Scientist: The target is the ArnR1-like winged helix-turn-helix domain-containing protein from candidate division MSBL1: MARSRCEIVSDILETVKNENDCKKTTIIRLANLDWDMASKYLNDLDKDGFLESFEDESKGNEVFELSKKGKLLLKSLKKIRKICTIL
The starting binder is a nanobody, numbered sequentially along its chain: QVQLVEYGGGSVQAGGYLRLSCVASGSISKLDLMGWYRQAPGKERELVASILDDGYTTYADSVKGRFTISRDNAKNTVYLQMNSLKPEDTAVYYCAAGSDDRGGQEYWGQGTQVTVSS

Folding the sequences together gives this model.
């Protein structure tokens, strides 16, 4: 069953919120994406200021966190999902 | 730079099997994810299966129960065992790989043709 773009974004943001040291492969695993989709969504979310990324000093991994704007977007998407059956 | 080379494509009859392999070479630091995509004429490229370096697998619904992905991290090689092949599995199969490293790139092979005839 195909998710809408808003559902995918919500799942990504939820994953980033809930996971320590949230890597791209963490997002692929927990938001049920493939590499190509994850790359496109993460690039868009970063460009639009919903995510911040940092390098993990010990492993060199790119780690994602929600920006202030990203936290607000997730809150809004969760409220919409509660109202609608598709979120 | 990482190069991916696919092996094992070919033509088979419906109900048959093939095993694909993909070898990564070059300046490899780590490959956190390897996998297979396919593209049939006139269709968008779609995920077939992927596998993380810890063994976690993901499959497209259309291949679950028929295809098995595995990897050998020491050889930087990913395998796709394709059983119970159907004509709709006909496509060019591409190997893909990626890493969690900052600035890490997505790598793609040139593709191998799989043809399943009725």
Where does it sit on the target?

Colleague: On a surface of mixed charge. The target's helices offer K24, T25, I28, R29, W35 and D36, with K23 and D34 in nearby loops. Beside them lies a strand edge with E55, N61 and E62. In the starting pose, the binder's D100 reaches K23 and D54 pairs with R29, while L33 lies against I28 and W35. All of this is computed, not measured: models generated the interfaces, and scoring them gave the predicted effects on binding.

Scientist: Start with L33V in CDR1. L33 touches the target's I28 and W35. Would the mutation tighten or loosen the grip on the target?

Colleague: Tighten it, by prediction, so V33 enters the working design. V33 keeps W35 but gives up I28, while the binder's W108 now touches D36. The smaller side chain makes less contact itself, so the contacts don't clearly explain the gain.

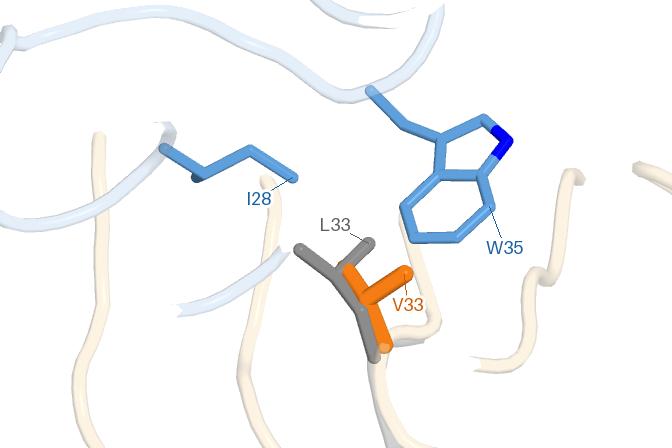
L33V, with the old side chain in gray, the new one in orange and the target's I28 and W35 in blue. Only one of the repeated predictions is pictured each time, with dashes for its possible hydrogen bonds; a bond that most other predictions lack is treated as absent in the text.

Scientist: Next, G103H in CDR3. G103 has no steady contact with the target. Should I prioritize this mutant when choosing which binders to make?

Colleague: No particular reason to; predicted binding is about the same, and G103 stays. H103 finds no steady partner either. Elsewhere, R102 loses its packing against E62 and W108 leaves D36, apparently at little cost.

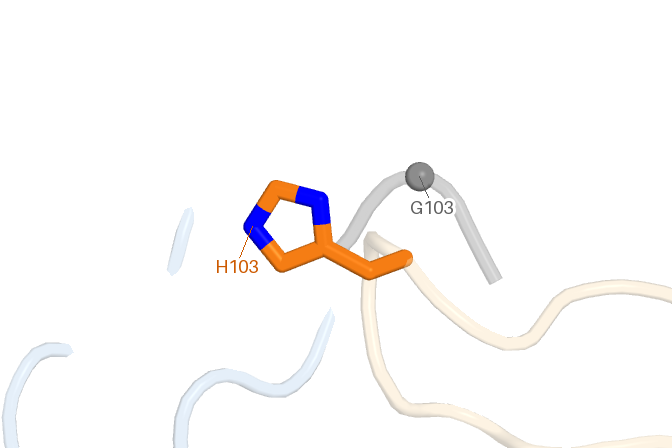
G103H, with the old binder laid onto the new pose; no target residue is close enough to be drawn.

Scientist: Back to position 33, with V33I. V33 rests on the target's W35. True or false: compared with the working design, this mutation changes binding very little?

Colleague: False; binding is predicted to improve, and I33 is carried forward. I33 touches both I28 and W35, and the binder's E106 gains a hydrogen bond to W35. Isoleucine is larger than valine, which probably helps it fill this greasy spot. Yet it is about the size of the original leucine, so shape may matter as well as bulk.

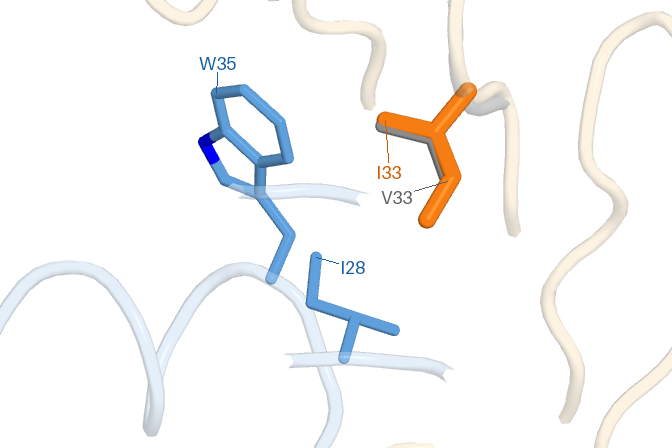
V33I, with the target's I28 and W35.

Scientist: D32E is also in CDR1. D32 only grazes the target's T25. What does the mutation do to the binder's affinity?

Colleague: It lowers it, according to the model, so D32 stays. E32 has the same charge and a longer side chain, and it actually packs against T25. The contacts therefore don't explain the loss.

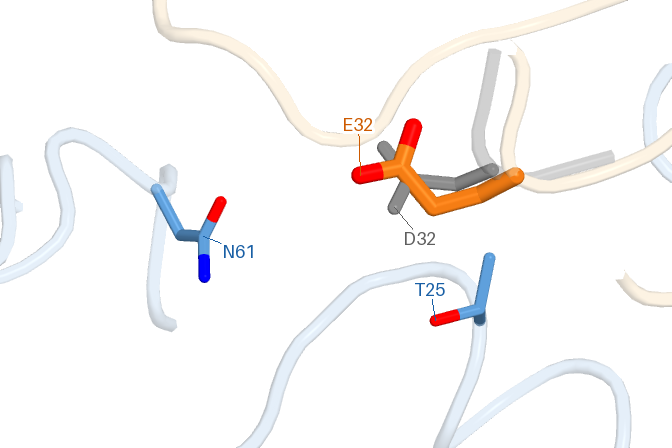
D32E, with the target's T25 and N61.

Scientist: What about D100S in CDR3? D100 has a salt bridge with the target's K23, side-chain hydrogen bonds to T25 and to the backbone of K24 and T25, and a backbone pairing with E62. It also packs against N61. Would the mutant be worse at binding the target, or better?

Colleague: Much worse, by prediction; D100 stays. The model doesn't settle on a reliable pose for S100, so its new contacts can't be read. Serine has no charge, so the likeliest cost is the salt bridge with K23.

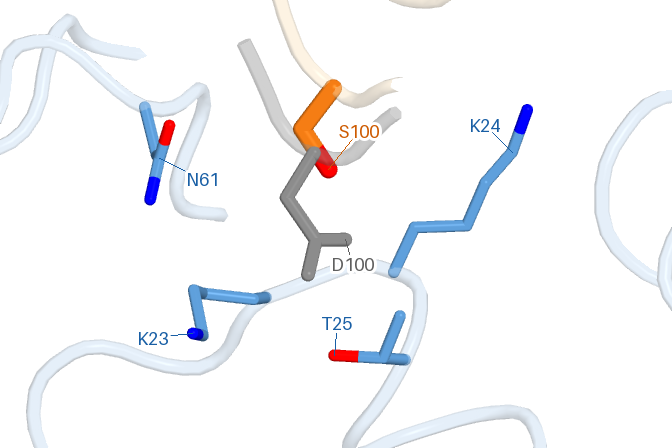
D100S, with the target's K23, K24, T25 and N61.

Scientist: In CDR2, D54 forms a salt bridge with the target's R29. Would D54W tighten or loosen the grip?

Colleague: Loosen it, and by a wide margin in the predictions. D54 is kept. The placement of W54 is too uncertain to interpret, but tryptophan is large and uncharged, so it can't replace the acid that pairs with R29.

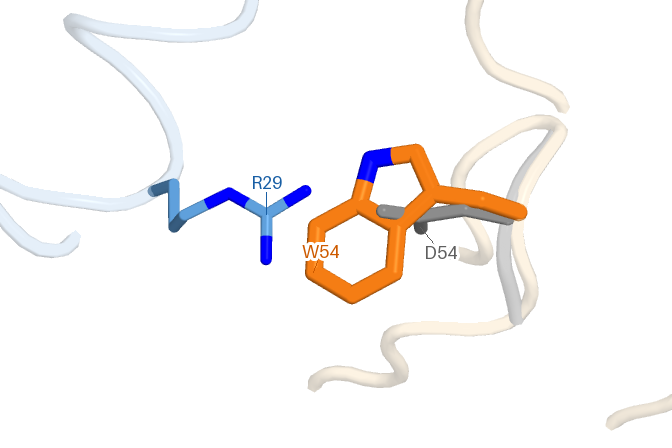
D54W, laid onto the earlier design's pose, with the target's R29.

Scientist: Y56F sits two residues along. Y56 packs against that same R29. Is this a mutant to prioritize?

Colleague: Not particularly; binding is expected to hold about level, and the working design keeps Y56. F56 still packs on R29. The two side chains differ only by a hydroxyl, so the aromatic ring probably does most of the work here.

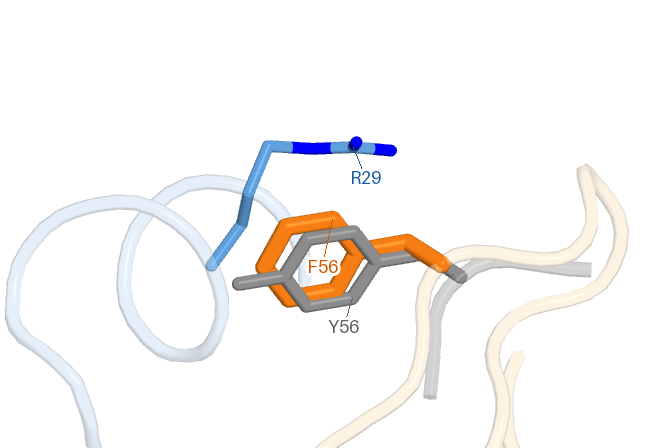
Y56F, with the target's R29.

Scientist: Now a triple mutant: L52Y, D100S and R102I. L52 packs on the target's T25 and R29. D100 has the contacts we covered. R102 lies against F54 and E55, and its backbone pairs with G60. True or false: binding changes very little?

Colleague: False; it is predicted to deteriorate badly, and none of the three is kept. No trustworthy pose emerges for any of the new residues. D100S alone already costs that much, so this mutant can't tell us whether L52Y or R102I does harm.

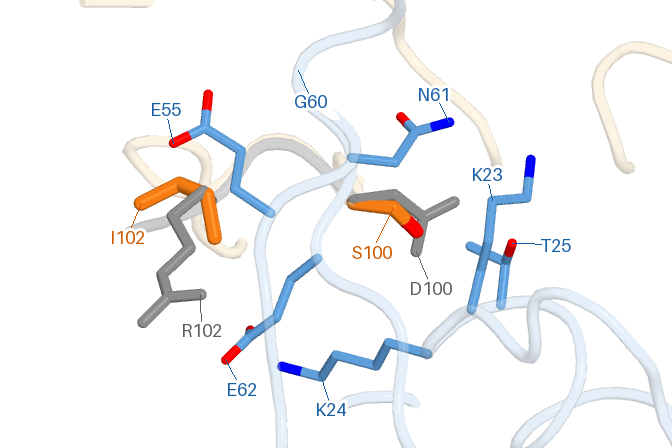
D100S and R102I, with the target's K23, K24, T25, E55, G60, N61 and E62.

Scientist: Then take position 52 alone, with L52P. L52 packs on T25 and R29. What happens to affinity?

Colleague: It drops sharply in the predictions, so L52 stays. P52 hardly reaches R29, and Y37 loses its hydrogen bonds to D34 and to the backbone of W35. R102 gains a salt bridge with E62, but that doesn't rescue the mutant. Proline is smaller than leucine, which may leave this patch poorly covered.

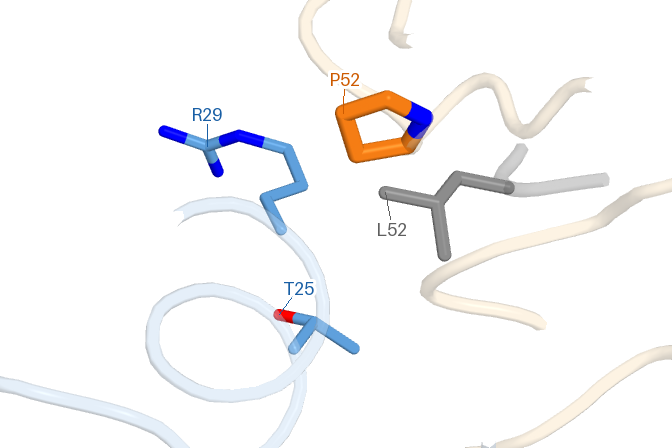
L52P, with the target's T25 and R29.

Scientist: R102G, hypothetically: better or worse? R102 has its side chain on F54 and E55 and its backbone paired with G60.

Colleague: Worse, the model suggests, and R102 remains. G102 keeps the backbone pairing but has no side chain to cover F54 and E55, a plausible reason for the drop. The salt bridge between D100 and K23 also disappears.

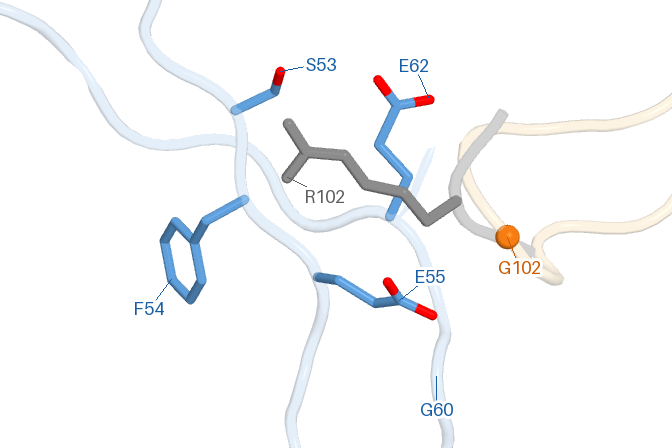
R102G, with the target's S53, F54, E55, G60 and E62.

Scientist: Suppose D100S is paired with R102K, which keeps the positive charge at 102. The old residues have the contacts already described. Tighter or looser?

Colleague: Far looser, by prediction; the working design is unchanged. Neither new residue has a dependable pose. Keeping a positive charge at 102 doesn't offset the loss of the negative one at 100, though R102K is never isolated.

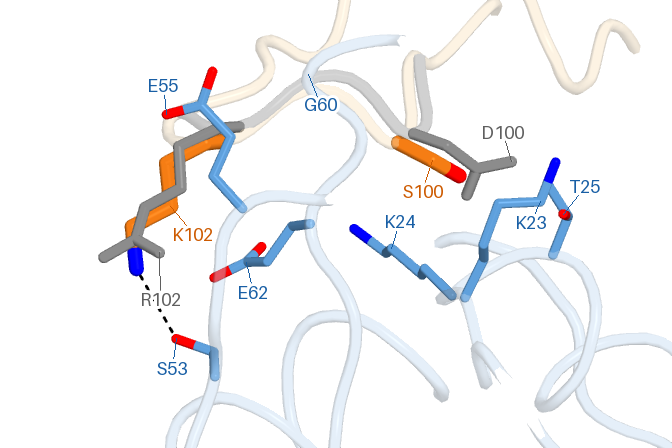
D100S and R102K, with the target's K23, K24, T25, S53, E55, G60 and E62.

Scientist: Another CDR3 pair: S99I and D101E. S99 is only just in reach of W35, and D101 brushes K59, G60, N61 and E62. Should the pair be prioritized?

Colleague: No, deprioritize it; binding is predicted to fall, and both original residues stay. I99 and E101 touch the target as lightly as before. R102 loses its packing against E55, but that is thin evidence, and the pair can't be separated.

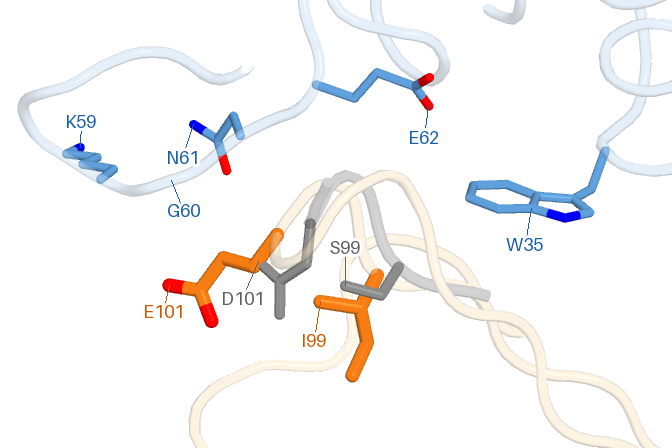
S99I and D101E, with the target's W35, K59, G60, N61 and E62.

Scientist: D101Q with R102V, then. D101 makes only those light contacts, while R102 covers F54 and E55 and pairs with G60 through its backbone. True or false: very little change?

Colleague: False; binding is predicted to improve, and the working design takes on Q101 and V102. Q101 hydrogen-bonds to the backbone of K59 and packs on G60. V102 packs on E55 and E62 and keeps the backbone pairing. Glutamine's polar, uncharged side chain seems to suit this spot, but the credit belongs to the pair.

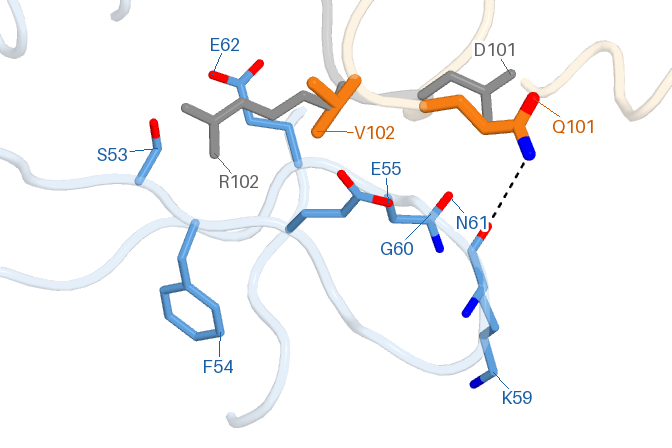
D101Q and R102V, with the target's S53, F54, E55, K59, G60, N61 and E62.

Scientist: A96 packs on the target's W35. What does A96R do to affinity?

Colleague: Nothing meaningful, as far as the model can tell, so A96 stays. R96 still packs on W35 and adds a salt bridge with D36, as opposite charges allow. But E106 loses its packing on W35, which may cancel the benefit.

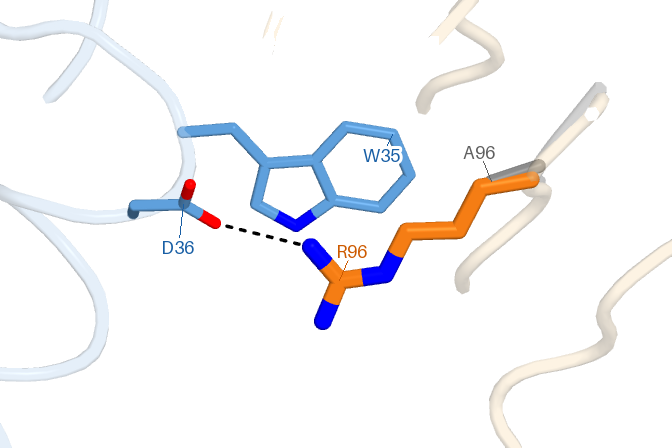
A96R, with the target's W35 and D36.

Scientist: Would V102G make the binder better or worse? V102 packs on E55 and E62, with its backbone paired to G60.

Colleague: Worse, by prediction; V102 stays. G102 retains only the backbone pairing, and the salt bridge between D100 and K23 is lost again. As with R102G, removing the side chain probably uncovers part of the strand.

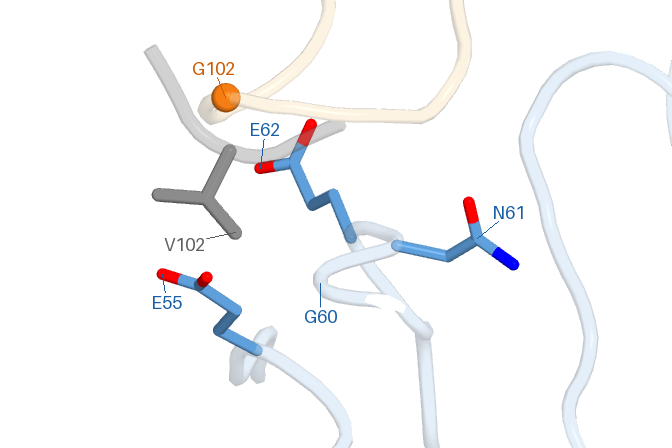
V102G, with the target's E55, G60, N61 and E62.

Scientist: Now combine V102G with G98Y and Q105R. V102's contacts are the same, G98 is barely within reach of W35, and Q105 has no steady contact. Tighten or loosen?

Colleague: Tighten, the predictions say, and all three mutations are carried forward. Y98 packs on K24 and W35 and hydrogen-bonds to E62, while R105 still touches nothing steadily. D100 gives up its hydrogen bonds to T25 but keeps K23. V102G alone is unfavorable, so the gain presumably comes from its companions. Y98, large, aromatic and polar, is the likelier source, but it isn't tested alone.

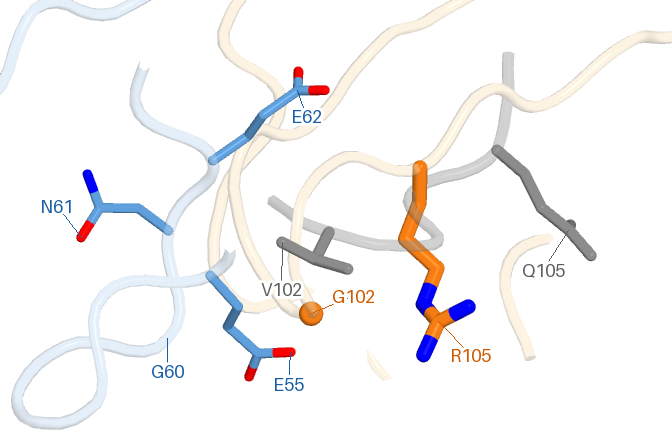
V102G and Q105R, with the target's E55, G60, N61 and E62.

Scientist: Return to 103 with G103Y. In this working design, G103 pairs with G60 through its backbone. Is it one to prioritize?

Colleague: No; predicted binding falls, and G103 stays. Y103 packs on S53, F54 and E55 but loses the backbone pairing with G60, while G102 gains one with E62. The bulky ring's extra contact evidently doesn't pay for the rearrangement.

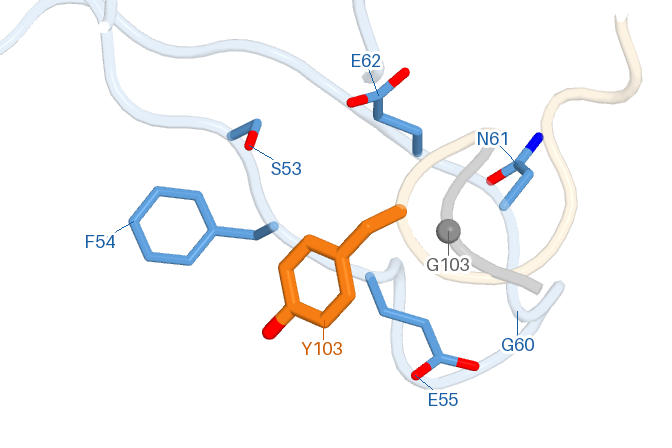
G103Y, with the target's S53, F54, E55, G60, N61 and E62.

Scientist: And G35S with D100S? G35 barely meets W35. D100 has its salt bridge with K23, packs on N61 and pairs with E62 through its backbone. True or false: little change?

Colleague: False; a severe loss is predicted, and neither mutation is kept. Here S100 can be read: it hydrogen-bonds to N61 and keeps the pairing with E62. What it lacks is the charge for K23. D32 forms a salt bridge with K23 instead, but that doesn't make up for it. G35S may contribute too.

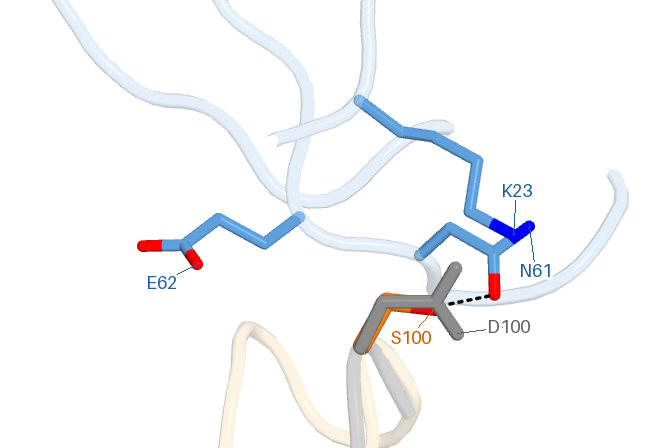
D100S, with the target's K23, N61 and E62.

Scientist: So which design is best overall?

Colleague: The working design with L33I, G98Y, D101Q, R102G and Q105R relative to the start. It is predicted to bind far better than the starting design, though whether it really binds is unknown: QVQLVEYGGGSVQAGGYLRLSCVASGSISKLDIMGWYRQAPGKERELVASILDDGYTTYADSVKGRFTISRDNAKNTVYLQMNSLKPEDTAVYYCAAYSDQGGGREYWGQGTQVTVSS

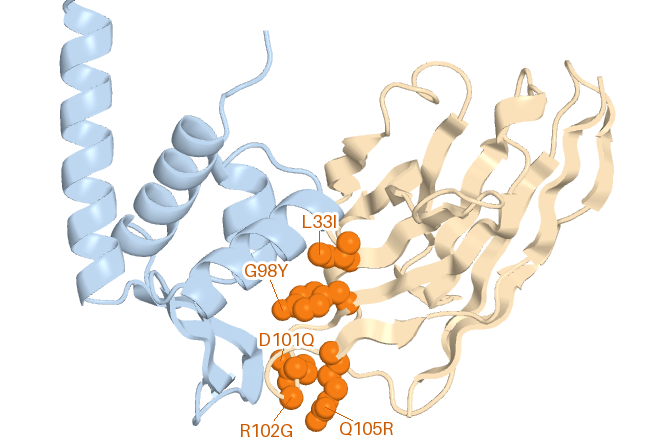
The whole final complex, with the target in pale blue, the binder in pale orange and the side chains that differ from the start as orange spheres.

Scientist: What does this target want from a binder?

Colleague: The predictions favor acids facing its basic residues: D100 for K23 and D54 for R29. Every mutant with D100S falls far, and so does D54W. They also favor greasy side chains over the helices, with isoleucine at 33 and leucine at 52, where proline does badly. Position 56 wants an aromatic ring, with or without the hydroxyl.

Scientist: And the rest of CDR3?

Colleague: Y98 looks valuable against K24, W35 and E62, and Q101 against K59 and G60, but both arrive with other mutations. At 102, glycine is unfavorable when swapped in alone and acceptable only alongside Y98 and R105. G103 is best left small, since tyrosine hurts and histidine gains nothing. Avoid giving up a charge pair for bulk, and don't assume a new contact means tighter binding: D32E, A96R and G103Y all add one without any predicted gain.